A two-helix minibinder for an AbiEi antitoxin domain protein

This site asks a binder to cover a nonpolar helical surface while accommodating the charged side chains around it. The target is an AbiEi antitoxin C-terminal domain-containing protein from Actinomycetes, possibly just one domain of it, and the binder has 66 residues. All structures and binding outcomes here are computed, not measured.

Target sequence: MDQDKLQAVALRPHATICLVSALAHHDLVDEIPTSLQVALPRGTRVPKRTPTLTWHVFDPDTFELGRDLVTIDGSSELIELYSPERSIVDAFRLRGQLGYETARDALKEWLRRGGKPAEIAQLAIQIPRAKRPVFDALEVLS

Starting binder sequence: SANEDILEAIMELLEIMRVLARRRARRARRRRRRRRREEDDEDDIDDAEIIIKFARILLKALRRAA

Modelled complex:
Amino acid sequence: MDQDKLQAVALRPHATICLVSALAHHDLVDEIPTSLQVALPRGTRVPKRTPTLTWHVFDPDTFELGRDLVTIDGSSELIELYSPERSIVDAFRLRGQLGYETARDALKEWLRRGGKPAEIAQLAIQIPRAKRPVFDALEVLS
Amino acid sequence: SANEDILEAIMELLEIMRVLARRRARRARRRRRRRRREEDDEDDIDDAEIIIKFARILLKALRRAA
Repeated sequence: MDQDKLQAVALRPHATICLVSALAHHDLVDEIPTSLQVALPRGTRVPKRTPTLTWHVFDPDTFELGRDLVTIDGSSELIELYSPERSIVDAFRLRGQLGYETARDALKEWLRRGGKPAEIAQLAIQIPRAKRPVFDALEVLS
Repeated sequence: SANEDILEAIMELLEIMRVLARRRARRARRRRRRRRREEDDEDDIDDAEIIIKFARILLKALRRAA
């Protein structure tokens, strides 16, 4: 039973697995995060006293891009998860927190698996502060 | 086949151009609303630069498939 995911969705219905947690779900990073990384749209009150969850506030205008429901292991409950493509774009946008090499390595692995550059590029165009780092990385890794 | 790879590359480029056009229209509407802050566009790179970079990305992919 994945209690962290159950807690996140119970506290906030918009809770969405993001960043390193989403990348790990997609097998795009090797590390296991010490806390579940969860996004909320700006304007939502961030829960307090959740030591196993790390909350991130994302732009509400683009919050829905790349979100899909997944089943929480060991239950019939669902939680939203960012796609591989959206998670990579967010990693580049937030590279100051995650480290550039984490974002680059995730993109490299995604491309190795046959990922289509347009799928990431089109998101990078729509999501703020992601265009230059994503396009530069695509050009190098292509 | 090589023809299928080229067609896919063209379709990907057209998709990027379509997304850029929609973004431009959205930004124009925001500026007319007075509240658009220039700071939110610090990641601004020229649409022409995006198209050129993306075309190079696709050409590299086509050469690897050849």

Each trial alters the running best, initially the starting binder, and is compared with it. Substituted residues always belong to the binder. Asp61 and all residues numbered above 100 belong to the target.

Problem 1. Glu12 hydrogen-bonds to the Ala118 backbone, Leu20 touches Ile125, Asp43 meets Arg129 and Lys131, and Lys60 hydrogen-bonds to the Glu139 backbone. What follows from Glu12 to Val, Leu20 to Ile, Asp43 to Met and Lys60 to Asn?

Solution. The set is predicted to be very harmful, leaving no reliable placement on the target. Losing several polar anchors together may be responsible.

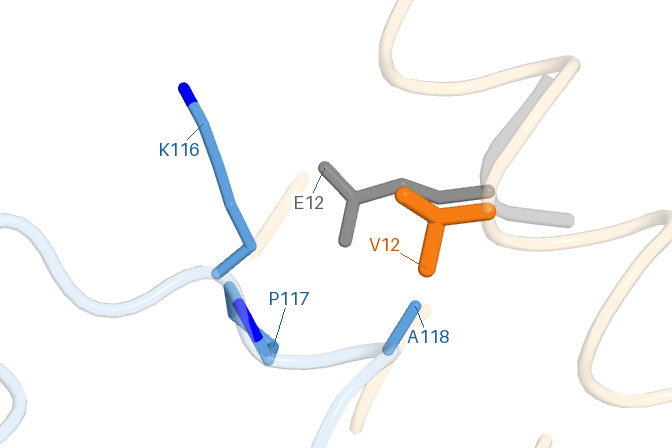
Glu12 to Val, overlaid on the earlier pose near Lys116, Pro117 and Ala118, with the old side chain gray, the new orange and target residues blue. Only one of the repeated predictions is pictured each time, with dashes for its possible hydrogen bonds; some don't hold up in repeat predictions, and the text doesn't count them.

Problem 2. Glu8 forms a salt bridge with Lys116, and Lys60 reaches Glu139 and Ser142. How do Glu8 to Gln and Lys60 to Tyr fare?

Solution. They are predicted to be harmful. Gln8 only grazes Lys116, Tyr60 only grazes Ser142, and the binder's Glu12 loses its backbone hydrogen bond. Small gains elsewhere apparently cannot repay these polar losses.

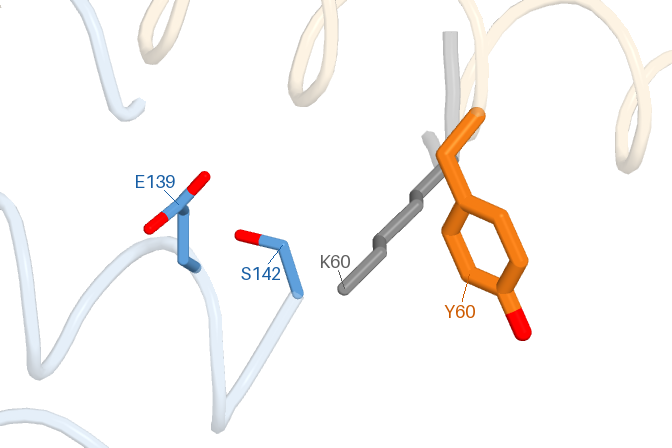
Lys60 to Tyr, with Glu139 and Ser142.

Problem 3. Asp43, in the binder's loop, hydrogen-bonds to the Lys131 backbone, while Ile50 rests against Phe135. What about Asp43 to Asn with Ile50 to Met?

Solution. This pair is predicted to be very harmful. Met50 touches both Lys131 and Phe135, but Asn43 has no lasting contact. Removing a negative charge beside Arg129 and Lys131 is a plausible cause, though not an isolated one.

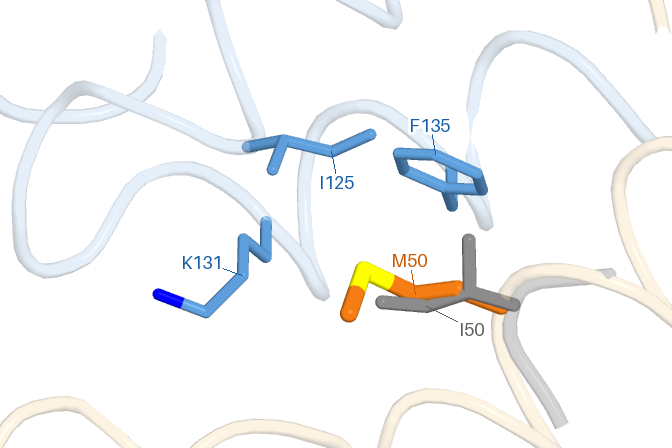
Ile50 to Met, with Ile125, Lys131 and Phe135.

Problem 4. Ile57 lies against Pro117, Leu138 and Glu139, and Arg64 hydrogen-bonds to the Ser142 backbone. What do Ile57 to Met and Arg64 to Glu do?

Solution. The change is predicted to be harmful. Met57 keeps those neighbors and adds Ser142, but Glu64 cannot donate the hydrogen bond, which may matter more. The binder's Arg30 salt bridge and Lys60 hydrogen bond also disappear.

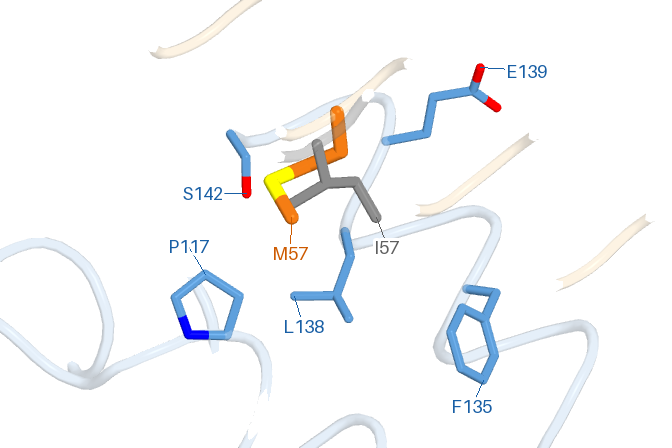
Ile57 to Met, with Pro117, Phe135, Leu138, Glu139 and Ser142.

Problem 5. Phe54 nestles among Pro117, Ala118, Ala121 and Phe135, and Arg56 pairs with Glu139. What comes of Phe54 to His and Arg56 to Gln?

Solution. Together they are predicted to be very harmful, and the modelled arrangement becomes uncertain. A polar ring probably suits this greasy patch poorly, and glutamine cannot form the salt bridge.

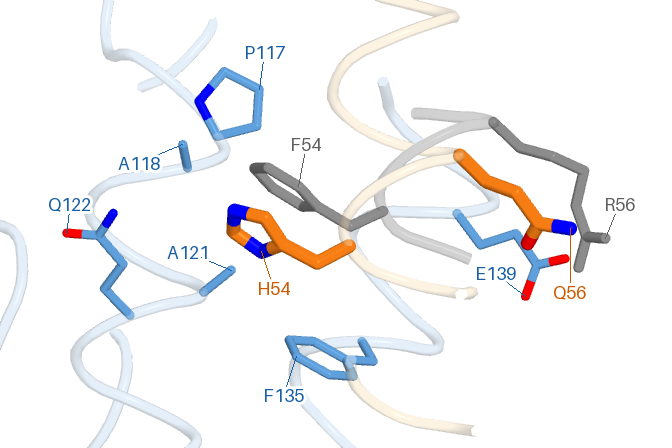
Phe54 to His and Arg56 to Gln, with Pro117, Ala118, Ala121, Phe135 and Glu139.

Problem 6. Glu49 brushes Arg132, and Phe54 occupies that nonpolar patch. How does the binder respond to Glu49 to Pro and Phe54 to Tyr?

Solution. The result is predicted to be very harmful, with no dependable complex. Proline may distort the second helix, or tyrosine's hydroxyl may be buried without a partner.

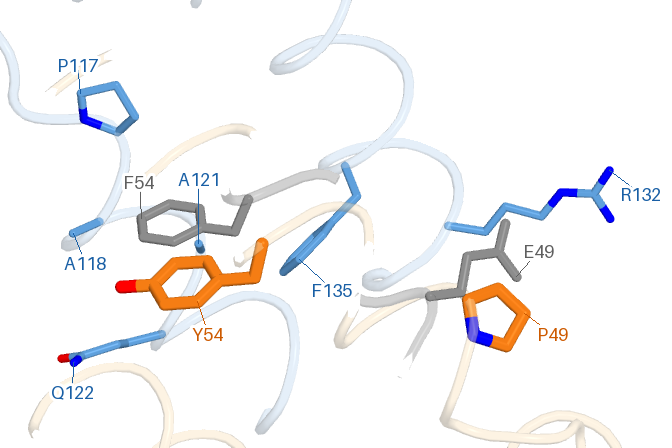
Phe54 to Tyr and Glu49 to Pro, with Pro117, Ala118, Ala121, Arg132 and Phe135.

Problem 7. Arg30 forms a salt bridge with the target's Asp61, and Ile57 touches Pro117, Leu138 and Glu139. What happens with Arg30 to Phe and Ile57 to Glu?

Solution. These are predicted to be very harmful, and the binder finds no settled position. Glu57 would bring negative charge against nonpolar residues and Glu139, while Phe30 gives up a charge pair.

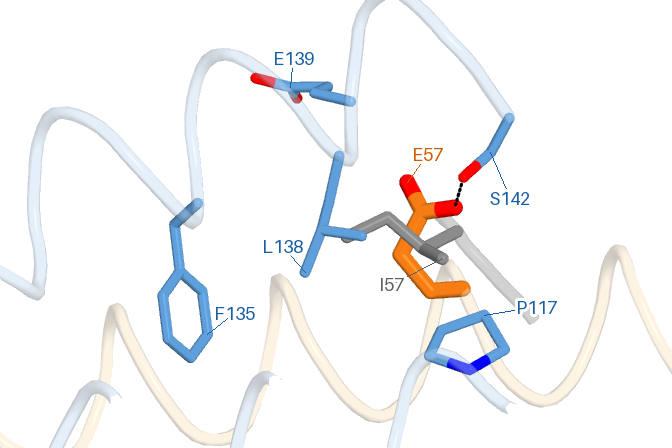
Ile57 to Glu, with Pro117, Phe135, Leu138, Glu139 and Ser142.

Problem 8. Glu12 contacts Ala118, Arg23 contacts Ile125, Asp43 meets Lys131, and Lys53 bridges Asp136 and Glu139. What is the effect of Glu12 to Tyr, Arg23 to Glu, Asp43 to Tyr and Lys53 to Glu?

Solution. The combination is predicted to be very harmful and yields no trustworthy pose. Among several suspects, Glu53 would turn attraction to the acidic residues into repulsion.

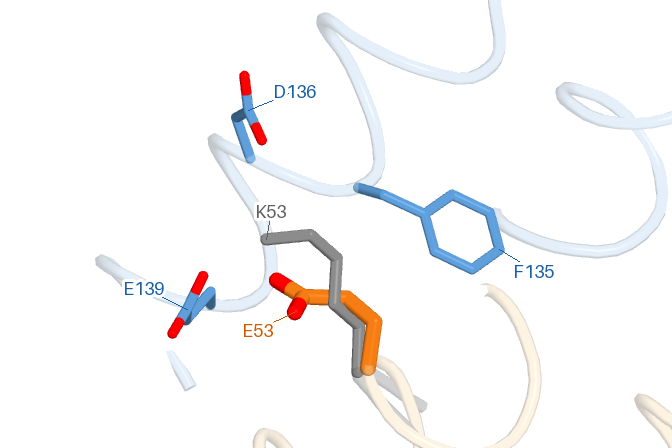
Lys53 to Glu, with Phe135, Asp136 and Glu139.

Problem 9. Glu12 touches Ala118, Ile16 fits against Ala118, Ala121, Gln122 and Ile125, Arg23 meets Ile125, and Arg30 pairs with Asp61. How do Glu12 to Trp, Ile16 to Trp, Arg23 to Asp and Arg30 to Lys perform?

Solution. They are predicted to be very harmful, with the docking left unresolved. Two tryptophans may be too bulky where the helices approach closely.

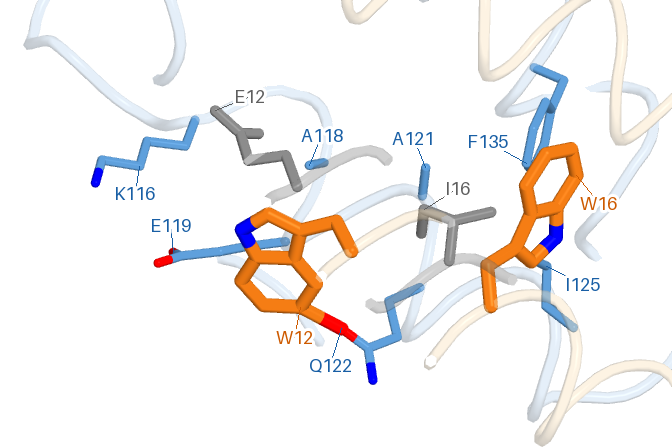
Ile16 to Trp and Glu12 to Trp, with Lys116, Ala118, Ala121, Gln122 and Ile125.

Problem 10. Glu8 pairs with Lys116, Leu20 touches Ile125, and Asp44 and Glu49 skim Arg132. What results from Glu8 to Pro, Leu20 to Tyr, Asp44 to Glu and Glu49 to Thr?

Solution. This group is predicted to be very harmful, and no convincing interface emerges. Proline removes a salt bridge and may disrupt the first helix, while tyrosine could crowd Ile125.

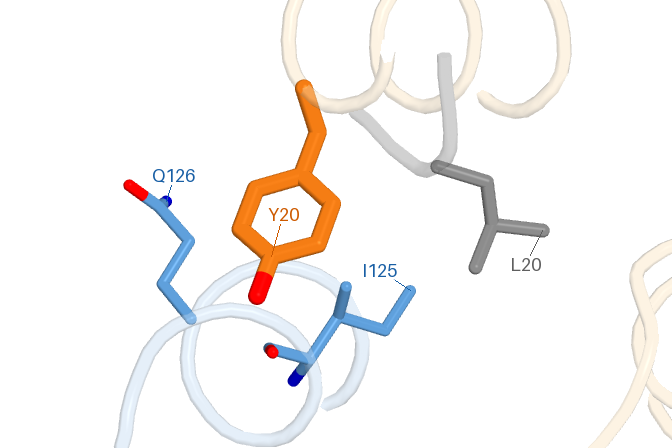
Leu20 to Tyr, overlaid on the earlier pose near Ile125 and Gln126.

Problem 11. Glu12 contacts Ala118, Arg30 pairs with Asp61, Ile45 touches Arg132, and Phe54 covers the patch beside Phe135. What about Glu12 to Arg, Arg30 to Asn, Ile45 to Val and Phe54 to Leu?

Solution. The four are predicted to be very harmful, leaving the binder's position in doubt. Arg12 could repel nearby Lys116, and leucine may underfill the ring's space.

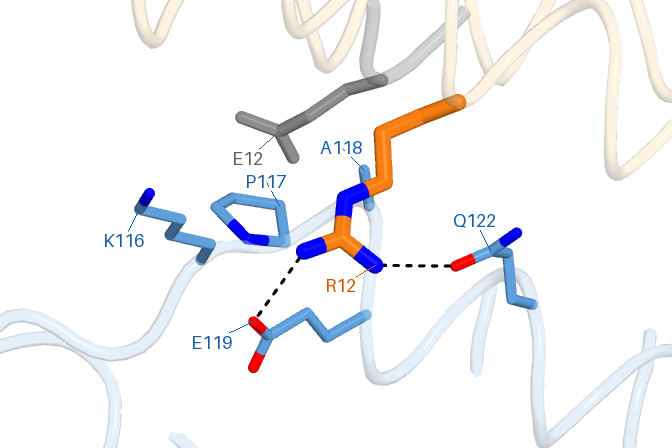
Glu12 to Arg, with Lys116, Ala118, Glu119 and Gln122.

Problem 12. Glu12 touches Ala118, Arg23 touches Ile125, Glu49 brushes Arg132, and Lys53 meets Phe135, Asp136 and Glu139. Where do Glu12 to Tyr, Arg23 to Tyr, Glu49 to Leu and Lys53 to Arg lead?

Solution. The package is predicted to be very harmful, without a credible pose. Arg53 preserves the charge, so the bulky tyrosines are tempting suspects, but no contacts are available to decide.

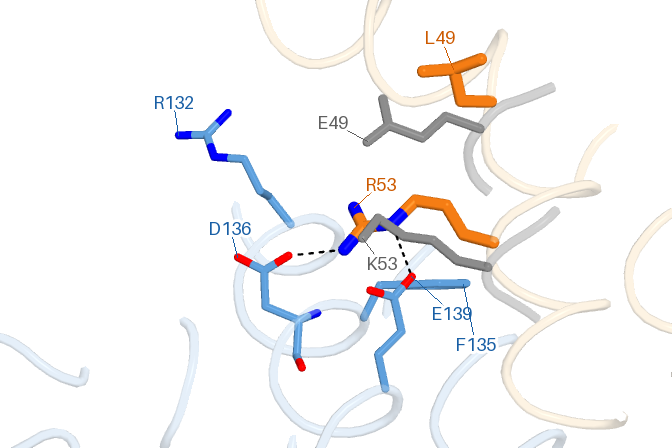
Lys53 to Arg and Glu49 to Leu, with Arg132, Phe135, Asp136 and Glu139.

Problem 13. Glu12 hydrogen-bonds to the Ala118 backbone, and Ile50 rests against Phe135. What follows from Glu12 to Gln and Ile50 to Leu?

Solution. The pair is predicted to be helpful, and both substitutions enter the running best. Gln12 keeps the hydrogen bond without a charge, and Leu50 touches Lys131 as well as Phe135, although the binder's Val19 loses Gln126. Met50 made the same contacts in trial 3, so that extra reach alone does not ensure a gain.

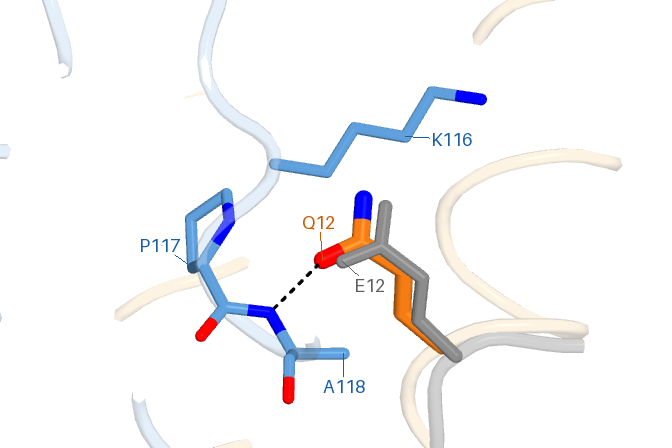
Glu12 to Gln, with Lys116, Pro117 and Ala118.

Problem 14. Leu20 and Arg23 touch Ile125, Arg56 pairs with Glu139, and Arg64 hydrogen-bonds to Ser142. How do Leu20 to His, Arg23 to Lys, Arg56 to Leu and Arg64 to Gln fare?

Solution. This set is predicted to be very harmful, giving no well-defined complex. It may suffer from polarity against Ile125 and from lost positive charge near Glu139.

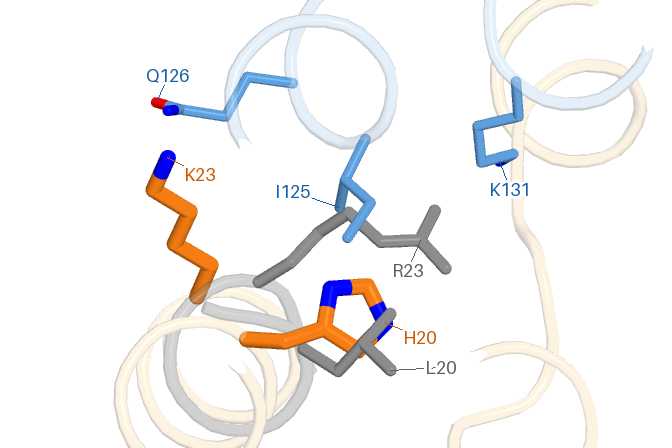
Arg23 to Lys and Leu20 to His, overlaid on the earlier pose near Ile125, Gln126 and Lys131.

Problem 15. Gln12 contacts Ala118, Val19 and Leu20 touch Ile125, and Ile45 leans on Lys131 and Arg132. What do Gln12 to Asp, Val19 to Tyr, Leu20 to Ile and Ile45 to Glu do?

Solution. They are predicted to be very harmful, and placement is unreliable. Aspartate may be too short for the Ala118 hydrogen bond, and the changes at 19 and 20 may spoil the fit around Ile125.

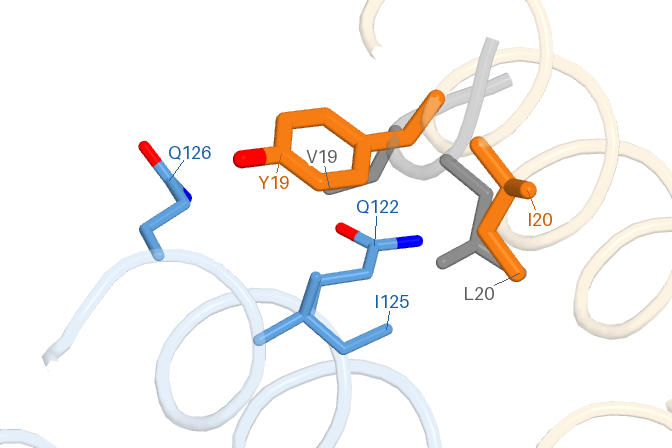
Val19 to Tyr and Leu20 to Ile, with Gln122, Ile125 and Gln126.

Problem 16. Glu42 grazes Arg129, Asp43 hydrogen-bonds along Arg129, Ala130 and Lys131, Lys53 bridges Asp136 and Glu139, and Lys60 reaches the Glu139 backbone. What comes of Glu42 to Asp, Asp43 to Asn, Lys53 to Phe and Lys60 to Ala?

Solution. The outcome is predicted to be very harmful, with no clear binding mode. Stripping both lysines from the target's acidic edge is a likely contributor, and Asn43 also featured in the poor trial 3.

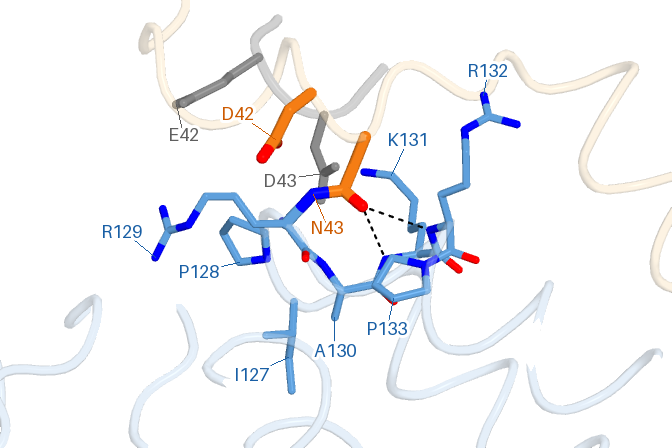
Asp43 to Asn and Glu42 to Asp, with Arg129, Ala130, Lys131 and Arg132.

Problem 17. Glu15 and Ala61 have no lasting target contacts, Arg23 touches Ile125 near the like-charged Lys131, and Ile57 meets Pro117, Leu138 and Glu139. What happens with Glu15 to Gln, Arg23 to Asn, Ile57 to Val and Ala61 to Met?

Solution. The combination is predicted to be helpful, and all four join the running best. Gln15 brushes Ala118 and Gln122, Asn23 keeps Ile125, Val57 adds Ser142, and Met61 reaches Pro117. The binder's Asp43 loses some loop contacts. Less repulsion and broader nonpolar coverage may explain the gain, but no single substitution can be credited.

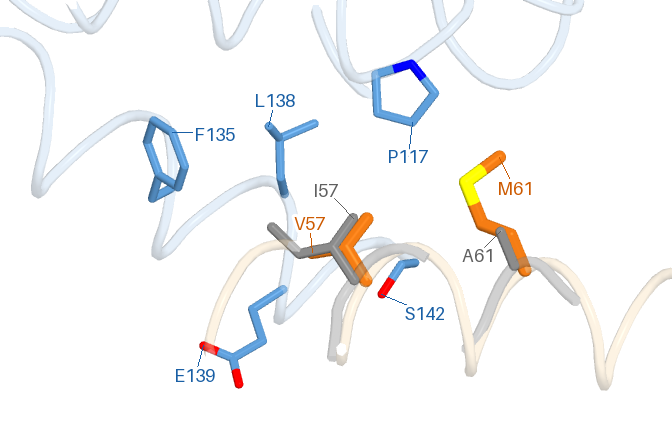
Ile57 to Val and Ala61 to Met, with Pro117, Phe135, Leu138, Glu139 and Ser142.

Problem 18. Val19 lies against Gln122 and Ile125, and Arg30 pairs with Asp61. What about Val19 to Thr and Arg30 to Lys?

Solution. These are predicted to be harmless, with no real gain, so the running best stands. Both keep their partners, probably because threonine preserves valine's shape and lysine preserves arginine's charge.

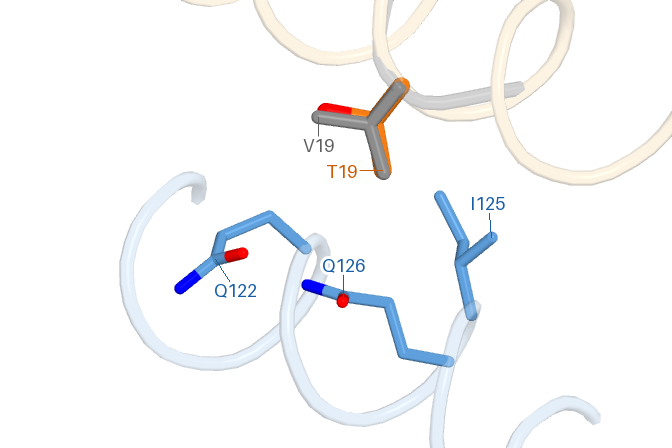
Val19 to Thr, with Gln122, Ile125 and Gln126.

Problem 19. Ile16 touches Ala118, Ala121, Gln122 and Ile125, Arg27 sits near Lys131, Asp44 has no lasting contact, and Arg64 hydrogen-bonds to Ser142. How do Ile16 to Val, Arg27 to His, Asp44 to Gly and Arg64 to Lys perform?

Solution. The set is predicted to be harmless but no better, and is not carried forward. Val16 retains only Ala118, His27 has no steady partner, Gly44 skims Arg132, and Lys64 keeps the hydrogen bond. Relief of repulsion at 27 may offset the lost packing.

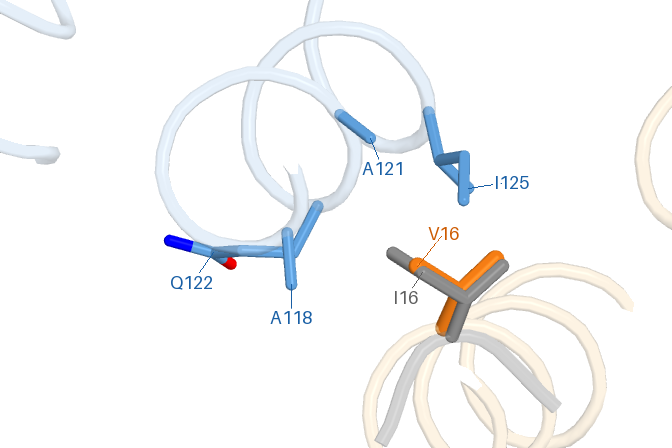
Ile16 to Val, with Ala118, Ala121, Gln122 and Ile125.

The overall best comes from trial 17 and carries Gln12, Gln15, Asn23, Leu50, Val57 and Met61. It is predicted to be far better than the start, with a confidently modelled interface.

Final binder sequence: SANEDILEAIMQLLQIMRVLARNRARRARRRRRRRRREEDDEDDIDDAELIIKFARVLLKMLRRAA

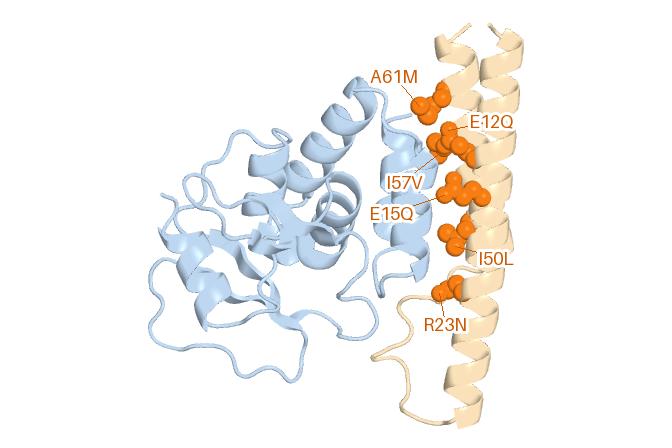
The whole final complex, with the target pale blue, the binder pale orange and side chains that differ from the start as orange spheres.

The predictions favor a nonpolar center: binder Phe54 against Pro117, Ala118, Ala121 and Phe135, supported by modest aliphatic side chains at 16, 20, 50 and 57, and Met61 on Pro117. Position 19 tolerates valine or threonine. Neutral amides suit position 12, by the Ala118 backbone, and position 23, by Ile125.

Around that center, they favor matched charges: Glu8 for Lys116, arginine or lysine at 30 for Asp61, Lys53 and Arg56 for the Asp136 and Glu139 edge, and long basic donors at 60 and 64 for the target's terminal backbone. Keeping Asp43 looks prudent, although its contacts fade in the final model. Because substitutions always came in groups, the warnings are inferences: avoid bulky rings on the first helix's contact face, prolines in helices, polar replacements at 54 or 57, and acids facing the acidic edge.